# Designing an antibody Fv against polysialic acid O-acetyltransferase

The target is a bacterial polysialic acid O-acetyltransferase.

Target sequence (residues written without a prefix): MEVVILNNLIKDAKYLDIKSAPVVIEDHVWIGFNVAILKRVTIGKVAIIGAGSVVTQDVEPFTVVAGNPAKIIKRL

Starting Fv (heavy chain H: and light chain L:, each numbered sequentially): VH: QVQLQESGPGLVKPSQTLSLTCSFSGFSFIYSPIKLGWIRQPSGKGLEWLAYIDADGDTSYNPSLKSRLTISKDTSKNQVSLKITSVTAADTAVYFCARAYFGNLDYWGQGTLVTVSS VL: DIQMTQSTSSLSASVGDRVTITCRASQRIENLLAWYQQKPGKAVKLLIYYASRLQSGVPSRFSGSGSGTDYTLTISSLQQEDFATYFCQQHYSSSITFGQGTKLEIK

The two are predicted to dock like this:
Amino acid sequence: MEVVILNNLIKDAKYLDIKSAPVVIEDHVWIGFNVAILKRVTIGKVAIIGAGSVVTQDVEPFTVVAGNPAKIIKRL
Amino acid sequence: QVQLQESGPGLVKPSQTLSLTCSFSGFSFIYSPIKLGWIRQPSGKGLEWLAYIDADGDTSYNPSLKSRLTISKDTSKNQVSLKITSVTAADTAVYFCARAYFGNLDYWGQGTLVTVSS
Amino acid sequence: DIQMTQSTSSLSASVGDRVTITCRASQRIENLLAWYQQKPGKAVKLLIYYASRLQSGVPSRFSGSGSGTDYTLTISSLQQEDFATYFCQQHYSSSITFGQGTKLEIK
């Protein structure tokens, strides 16, 4: 599934620094529909991202996160 | 391929500042879940965590030692350094550089012995 | 600080034995526990992370289990190269702590 980066609209804003570091998605990650992932975030292996989530921080391996901002709701 | 190598003075006199350097290679220190840090081990004793630093420069310290510790990095040289002020014999230990990945210390250096003695 | 206790400081066993090493946390740590192997003159090696997950390159005879405050490392069939000291470590707290270590001696 393609990663959606919410911050395309911020590239020309002086308040919003666009970091050069990539979004990293490790093996066996599951991403629900309409997820936004900020750049410079790493999604750890076997993580599950709930639909409609906004991921603003790294996601630990073997966790389920959801919401805006995404929070851990379960450890696998 | 990940390598960590500690460098230290070997011998330090009491009350002086102990300076350690870790040179690392085989990974990019830009990923946010990676931290580099220092752990020490007095002879015949257990492991004691000292400090972490991440790619953004955020630091964390062992609370019992925080007033004497400074961790820093030089990204252009692929180095992380630790300073310990006002050393005593209790600071005699093997000092390890290690990499944390989501909090798990997946790579360690071989360690460097520092002896605090008159 | 979260205290990590390895109640056995030294353990003797023979090649082929099944060995268990225990670690207890002073509070619940939500499986944020790792096991390390230390041999003299060698870099410390991560064996198990998140209480039960095997690190890449570690032989399958190593396993971890436990939850809450009580955790174990198991070696299902002890080999000669497994002579080492084993440490548990928690990272549930921002203040990282280790167990005191268990030295495994092969008879």

Every structure and binding effect described here comes from computation, and none has been measured.

## Round 1

What happens with S to R at position H:32, in CDR-H1?

The change is predicted to improve binding, and this design becomes the template, the best so far on which further changes are made. H:S32 hydrogen-bonds to target D58 and the backbone of R40, whereas H:R32 rests against R40. Trading hydrogen bonds for two neighbouring positive charges looks unfavorable, so the contacts do not readily explain the gain.

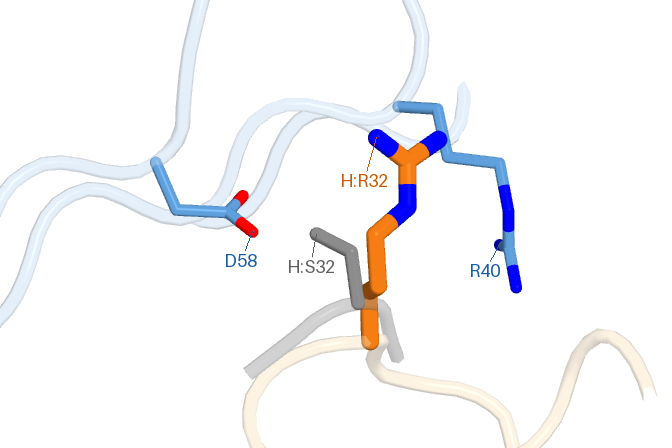
S to R at H:32, with the old side chain gray, the new one orange, and target R40 and D58 blue. Only one of the repeated predictions is pictured each time, with dashes for its possible hydrogen bonds; a bond that most other predictions lack is treated as absent in the text.

## Round 2

How does Y to I at position L:50, in CDR-L2, fare?

Computed binding goes up, and L:I50 joins the template. Both side chains lie against target P61 and F62. The compact isoleucine may fit this hydrophobic patch more comfortably, although the unchanged partners leave the reason uncertain.

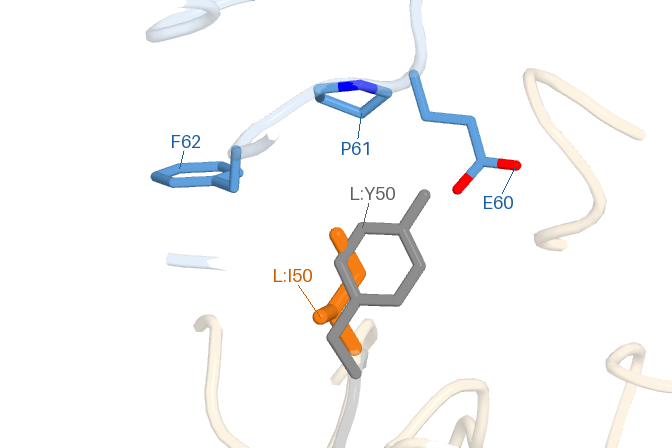
Y to I at L:50, beside target E60, P61 and F62.

## Round 3

What follows from combining I to D at position H:30, D to E at H:56 and L to A at L:32?

The predicted effect is strongly negative, and the template stands. H:E56 keeps the salt bridge to target R40, but H:D30 loses the backbone hydrogen bond to it. L:A32 gives up the leucine's contact with R75 and only grazes E60.

The pose shifts, separating H:P33 from target D58 and breaking the salt bridge between L:E30 and R75. New contacts (H:Y31 with E26, H:Y101 with P61, L:H91 with E60) apparently do not compensate. No single change can be blamed.

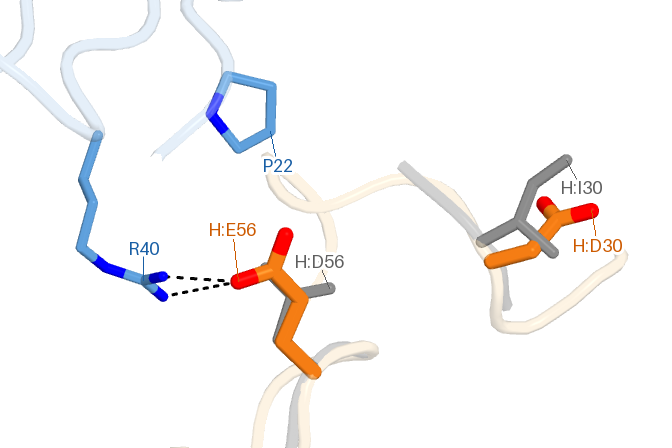
D to E at H:56 and I to D at H:30 near target P22 and R40, with the old binder laid onto the new pose.

## Round 4

What does Y to R at framework position L:49 do?

It is predicted to be severely damaging, so the tyrosine stays. L:Y49 sits against target F62, while the variant cannot be placed reliably on the target. A flexible, charged side chain may be a poor substitute for a ring beside this aromatic residue.

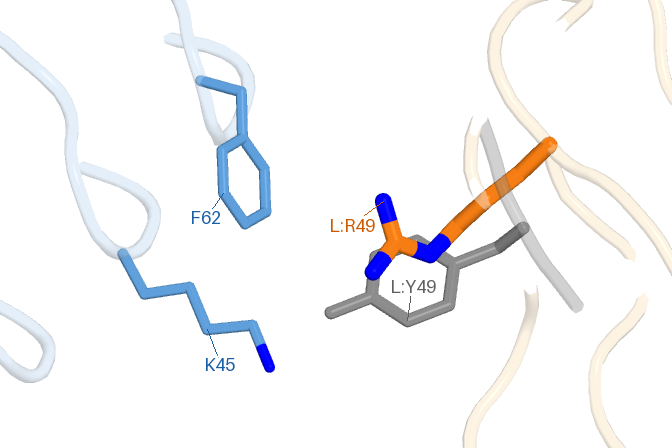
Y to R at L:49, with target K45 and F62.

## Round 5

What about Y to H at position H:101, in CDR-H3?

This is predicted to be tolerated, with no clear gain, and the template keeps tyrosine. Histidine preserves the hydrogen bond to target E26 but not the packing against it, suggesting that the polar interaction matters more than ring size.

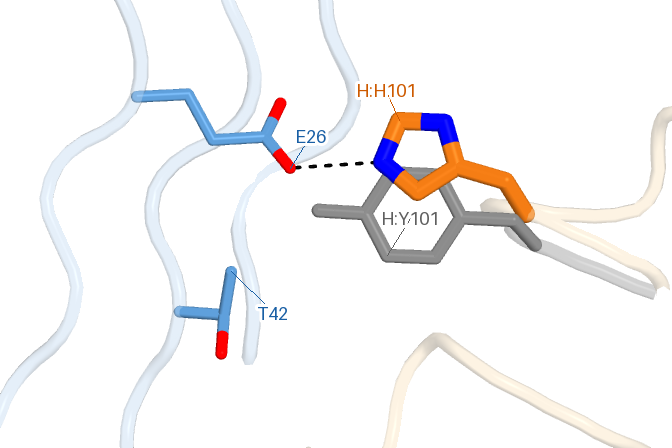
Y to H at H:101, near target E26 and T42.

## Round 6

How does the design respond to R to Q at position H:32?

Computed binding goes down sharply, and arginine is retained. Glutamine removes the positive charge next to target R40, yet it only brushes R40 and D58. Arginine's reach or charge may matter more than the apparent repulsion.

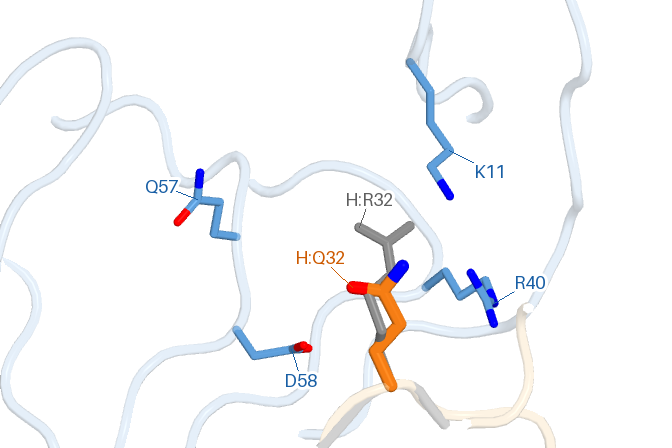
R to Q at H:32, among target K11, R40, Q57 and D58.

## Round 7

What comes of D to L at position H:56, in CDR-H2?

The change is predicted to impair binding greatly and is dropped. H:D56 forms a salt bridge with target R40, whereas leucine finds no lasting partner. H:I30 also loses its backbone hydrogen bond to R40, and the charge of H:R32 no longer lies near that residue, although L:Y49 gains a hydrogen bond to K45. The aspartate may hold R40 in place for CDR-H1.

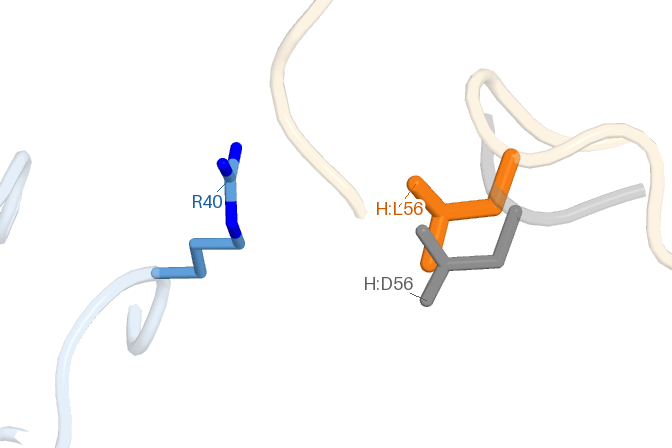
D to L at H:56, beside target R40.

## Round 8

What is the effect of D to S at position H:58, in the same loop?

Computed binding stays about level, and the template is unchanged. Neither residue makes a sustained contact with the target, which probably explains why this aspartate is easier to replace than H:D56.

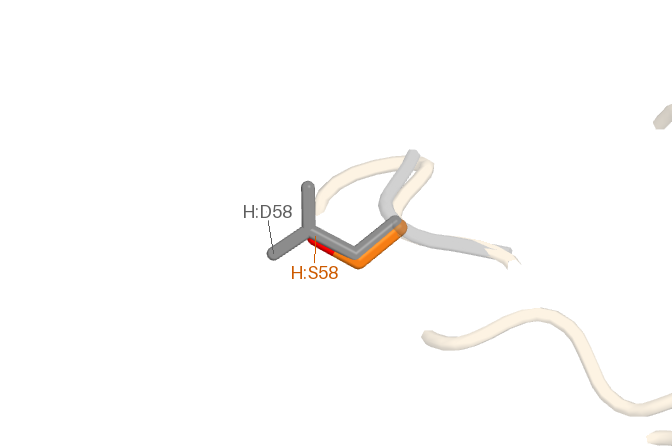
D to S at H:58, with no target residue close enough to draw.

## Round 9

What happens when I to T at position H:30, Y to V at H:31, D to N at H:54 and G to D at H:57 come together?

The set is predicted to be advantageous, and all four enter the template. H:T30 keeps the backbone hydrogen bond to target R40. Where H:Y31 lies against P22 and V24, the smaller valine only skims V24, R40 and T42. Positions H:54 and H:57 have no stable target partner before or after.

Meanwhile, H:R32 gains contact with target D58. The loops may settle better around this arginine, but the credit belongs to the set as a whole.

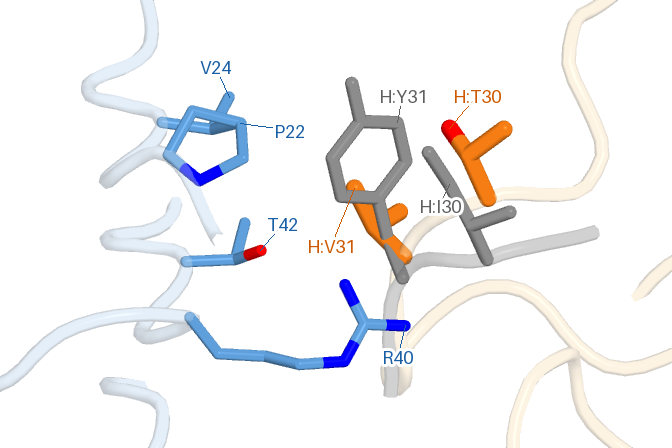
Y to V at H:31 and I to T at H:30, with target P22, V24, R40 and T42.

## Round 10

How does L to W at position L:32, in CDR-L1, turn out?

The predicted effect is negative, so leucine remains. Both residues press against target R75, but with tryptophan the salt bridge from L:E30 to R75 disappears. The bulky ring may disturb that neighbouring charge pair.

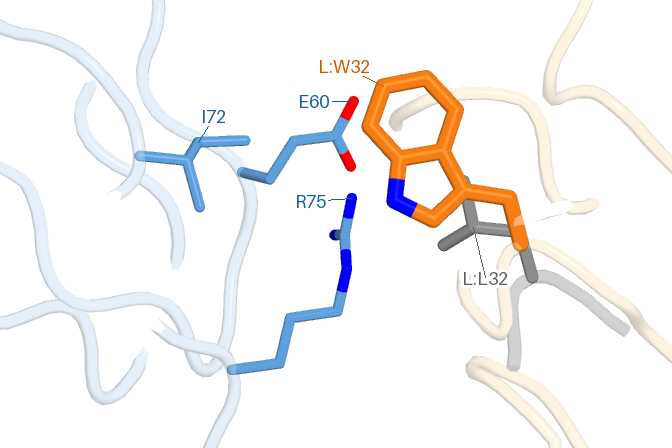
L to W at L:32, near target E60, I72 and R75.

## Round 11

What results from R to E at position H:32, F to Y at H:102 and R to K at L:53?

Together they are predicted to be highly damaging, and none is kept. In the template, H:R32 now forms a salt bridge with target D58, H:F102 covers T42, G44 and D58 through P61, and L:R53 touches F62 while hydrogen-bonding to the backbone of L76.

The variant has no dependable pose. Glutamate might repel D58, the added hydroxyl might crowd its site, and lysine might miss L76, but these possibilities cannot be separated.

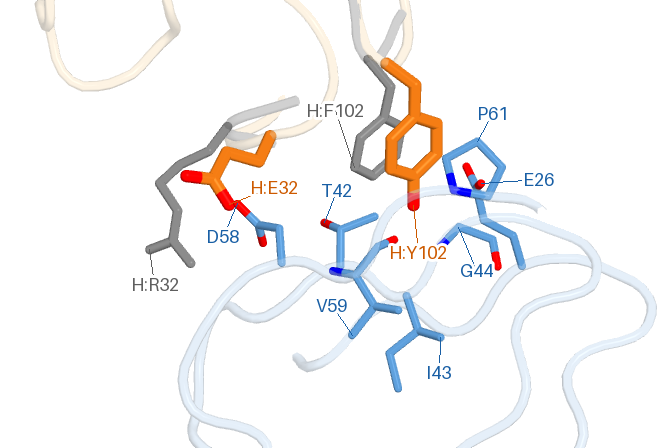
F to Y at H:102 and R to E at H:32, laid onto the earlier pose near target residues including E26, T42, D58 and P61.

## Round 12

What does F to L at position H:102 do on its own?

Computed binding goes down steeply, and the template keeps phenylalanine. Its ring spans target T42, G44 and D58 through P61, while with leucine no convincing arrangement emerges. Hydrophobicity alone seems insufficient here, and the ring's size and flat shape probably matter.

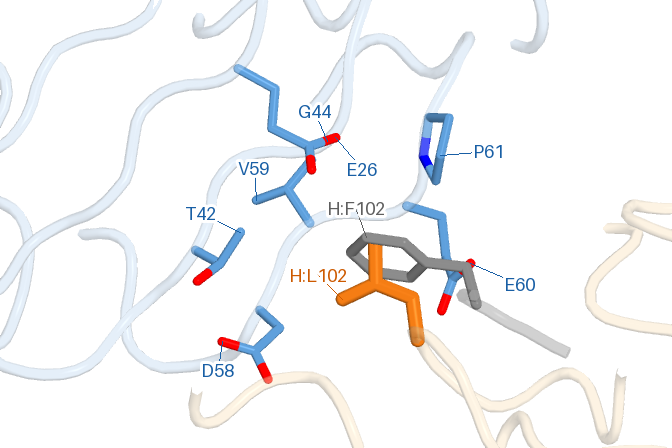
F to L at H:102, with target E26, T42, G44 and D58 through P61.

## Round 13

How do Y to K at position H:101, Y to H at L:92 and S to P at L:95 fare together?

Their predicted effect is positive, and all three are carried forward. H:K101 replaces tyrosine's hydrogen bond and packing at target E26 with a salt bridge. That charge pairing is a plausible source of the gain. The two CDR-L3 positions make no persistent target contact in either form, but could contribute through loop shape.

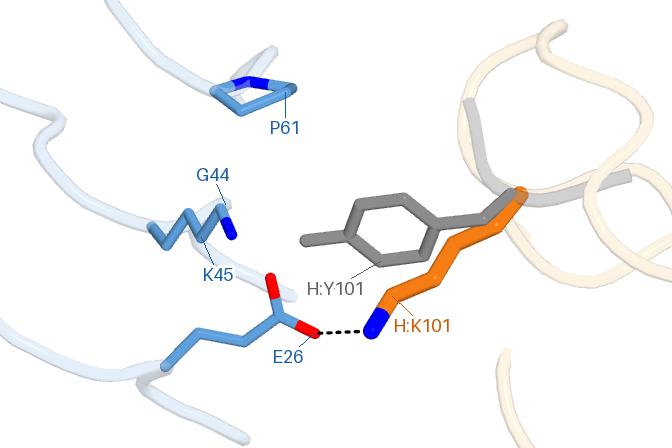
Y to K at H:101, near target E26, G44, K45 and P61.

## Round 14

What about K to S at position H:101, I to L at L:50 and R to Q at L:53?

This combination is predicted to impair binding and is set aside. The short, neutral serine loses the salt bridge to target E26. L:L50 and L:Q53 both maintain contact with F62, but glutamine lacks arginine's hydrogen bond to the L76 backbone. The lost polar interactions are likely causes, though neither is tested alone.

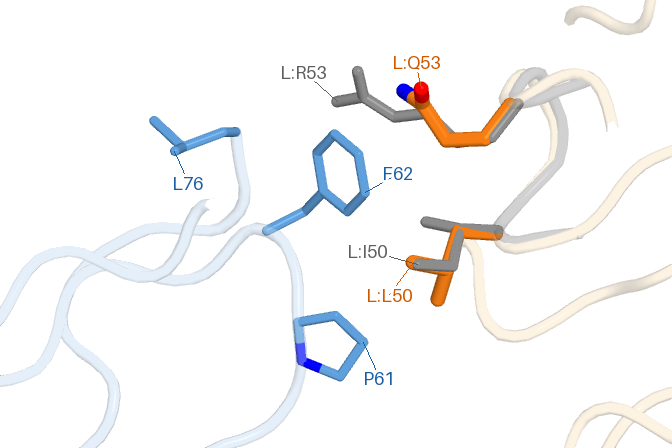
I to L at L:50 and R to Q at L:53, beside target P61, F62 and L76.

## Round 15

Where does R to Y at position H:32 lead?

The predicted effect is heavily negative, and arginine stays. In the template it lies against target R40 and D58, hydrogen-bonding to the backbone of the first and forming a salt bridge with the second. The tyrosine variant yields no trustworthy pose. As with glutamine, a neutral side chain probably cannot match arginine's combination of reach and charge.

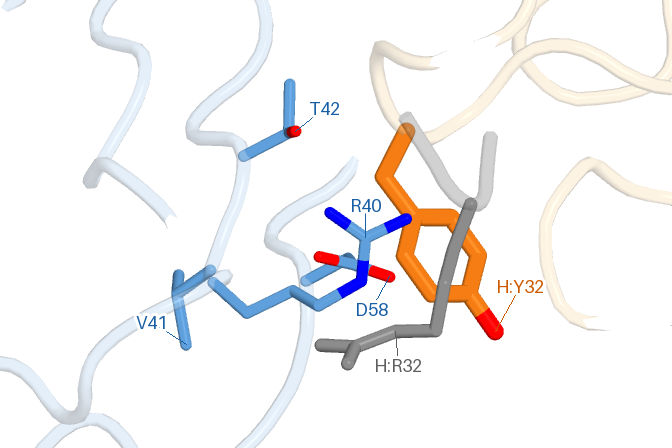
R to Y at H:32, laid onto the earlier pose beside target R40, V41, T42 and D58.

## Round 16

What follows from D to S at position H:56, F to W at H:102 and I to T at L:50?

Computed binding goes down a long way, leaving the template as it is. H:W102 keeps phenylalanine's partners, adds target D58 and hydrogen-bonds to E26. However, H:S56 loses the salt bridge to R40, and L:T50 loses contact with F62.

H:T30 also loses its backbone hydrogen bond, the charge of H:R32 is no longer near R40, and L:Y49 leaves F62. The losses around R40 echo round 7, so removing H:D56 probably contributes, while tryptophan's own effect remains unknown.

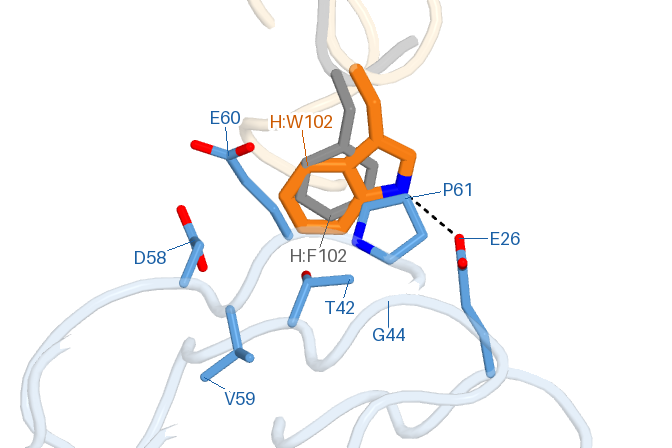
F to W at H:102, with target E26, T42, G44 and D58 through P61.

## What the target wants from a binder

The best design is the template from round 13, which carries the changes of rounds 1, 2, 9 and 13. Its predicted binding is far better than that of the start, and its interface is modelled with confidence.

Final Fv: VH: QVQLQESGPGLVKPSQTLSLTCSFSGFSFTVRPIKLGWIRQPSGKGLEWLAYINADDDTSYNPSLKSRLTISKDTSKNQVSLKITSVTAADTAVYFCARAKFGNLDYWGQGTLVTVSS VL: DIQMTQSTSSLSASVGDRVTITCRASQRIENLLAWYQQKPGKAVKLLIYIASRLQSGVPSRFSGSGSGTDYTLTISSLQQEDFATYFCQQHHSSPITFGQGTKLEIK

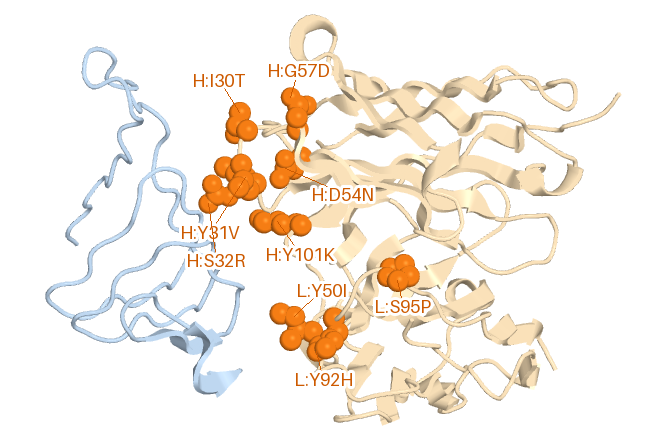
The whole final complex, with the target pale blue, the binder pale orange and side chains that differ from the start as orange spheres.

Around target R40 and D58, the predictions favor arginine at H:32 and aspartate at H:56, supported by the backbone hydrogen bond from H:30 and by H:P33 against T42 and D58. In CDR-H3 they favor phenylalanine at H:102, over T42, G44 and V59 through P61. Position H:101 suits a hydrogen-bond donor or positive charge that reaches E26, with lysine in the best design.

On the light chain, the predictions favor surrounding target F62 with aromatic L:Y49, hydrophobic L:I50 and the long L:R53, which also reaches the L76 backbone. Target R75 suits acidic L:E30 beside a medium-sized leucine at L:32.

The predictions argue against glutamine or tyrosine at H:32, removing the acid at H:56, leucine at H:102, arginine at L:49 and tryptophan at L:32.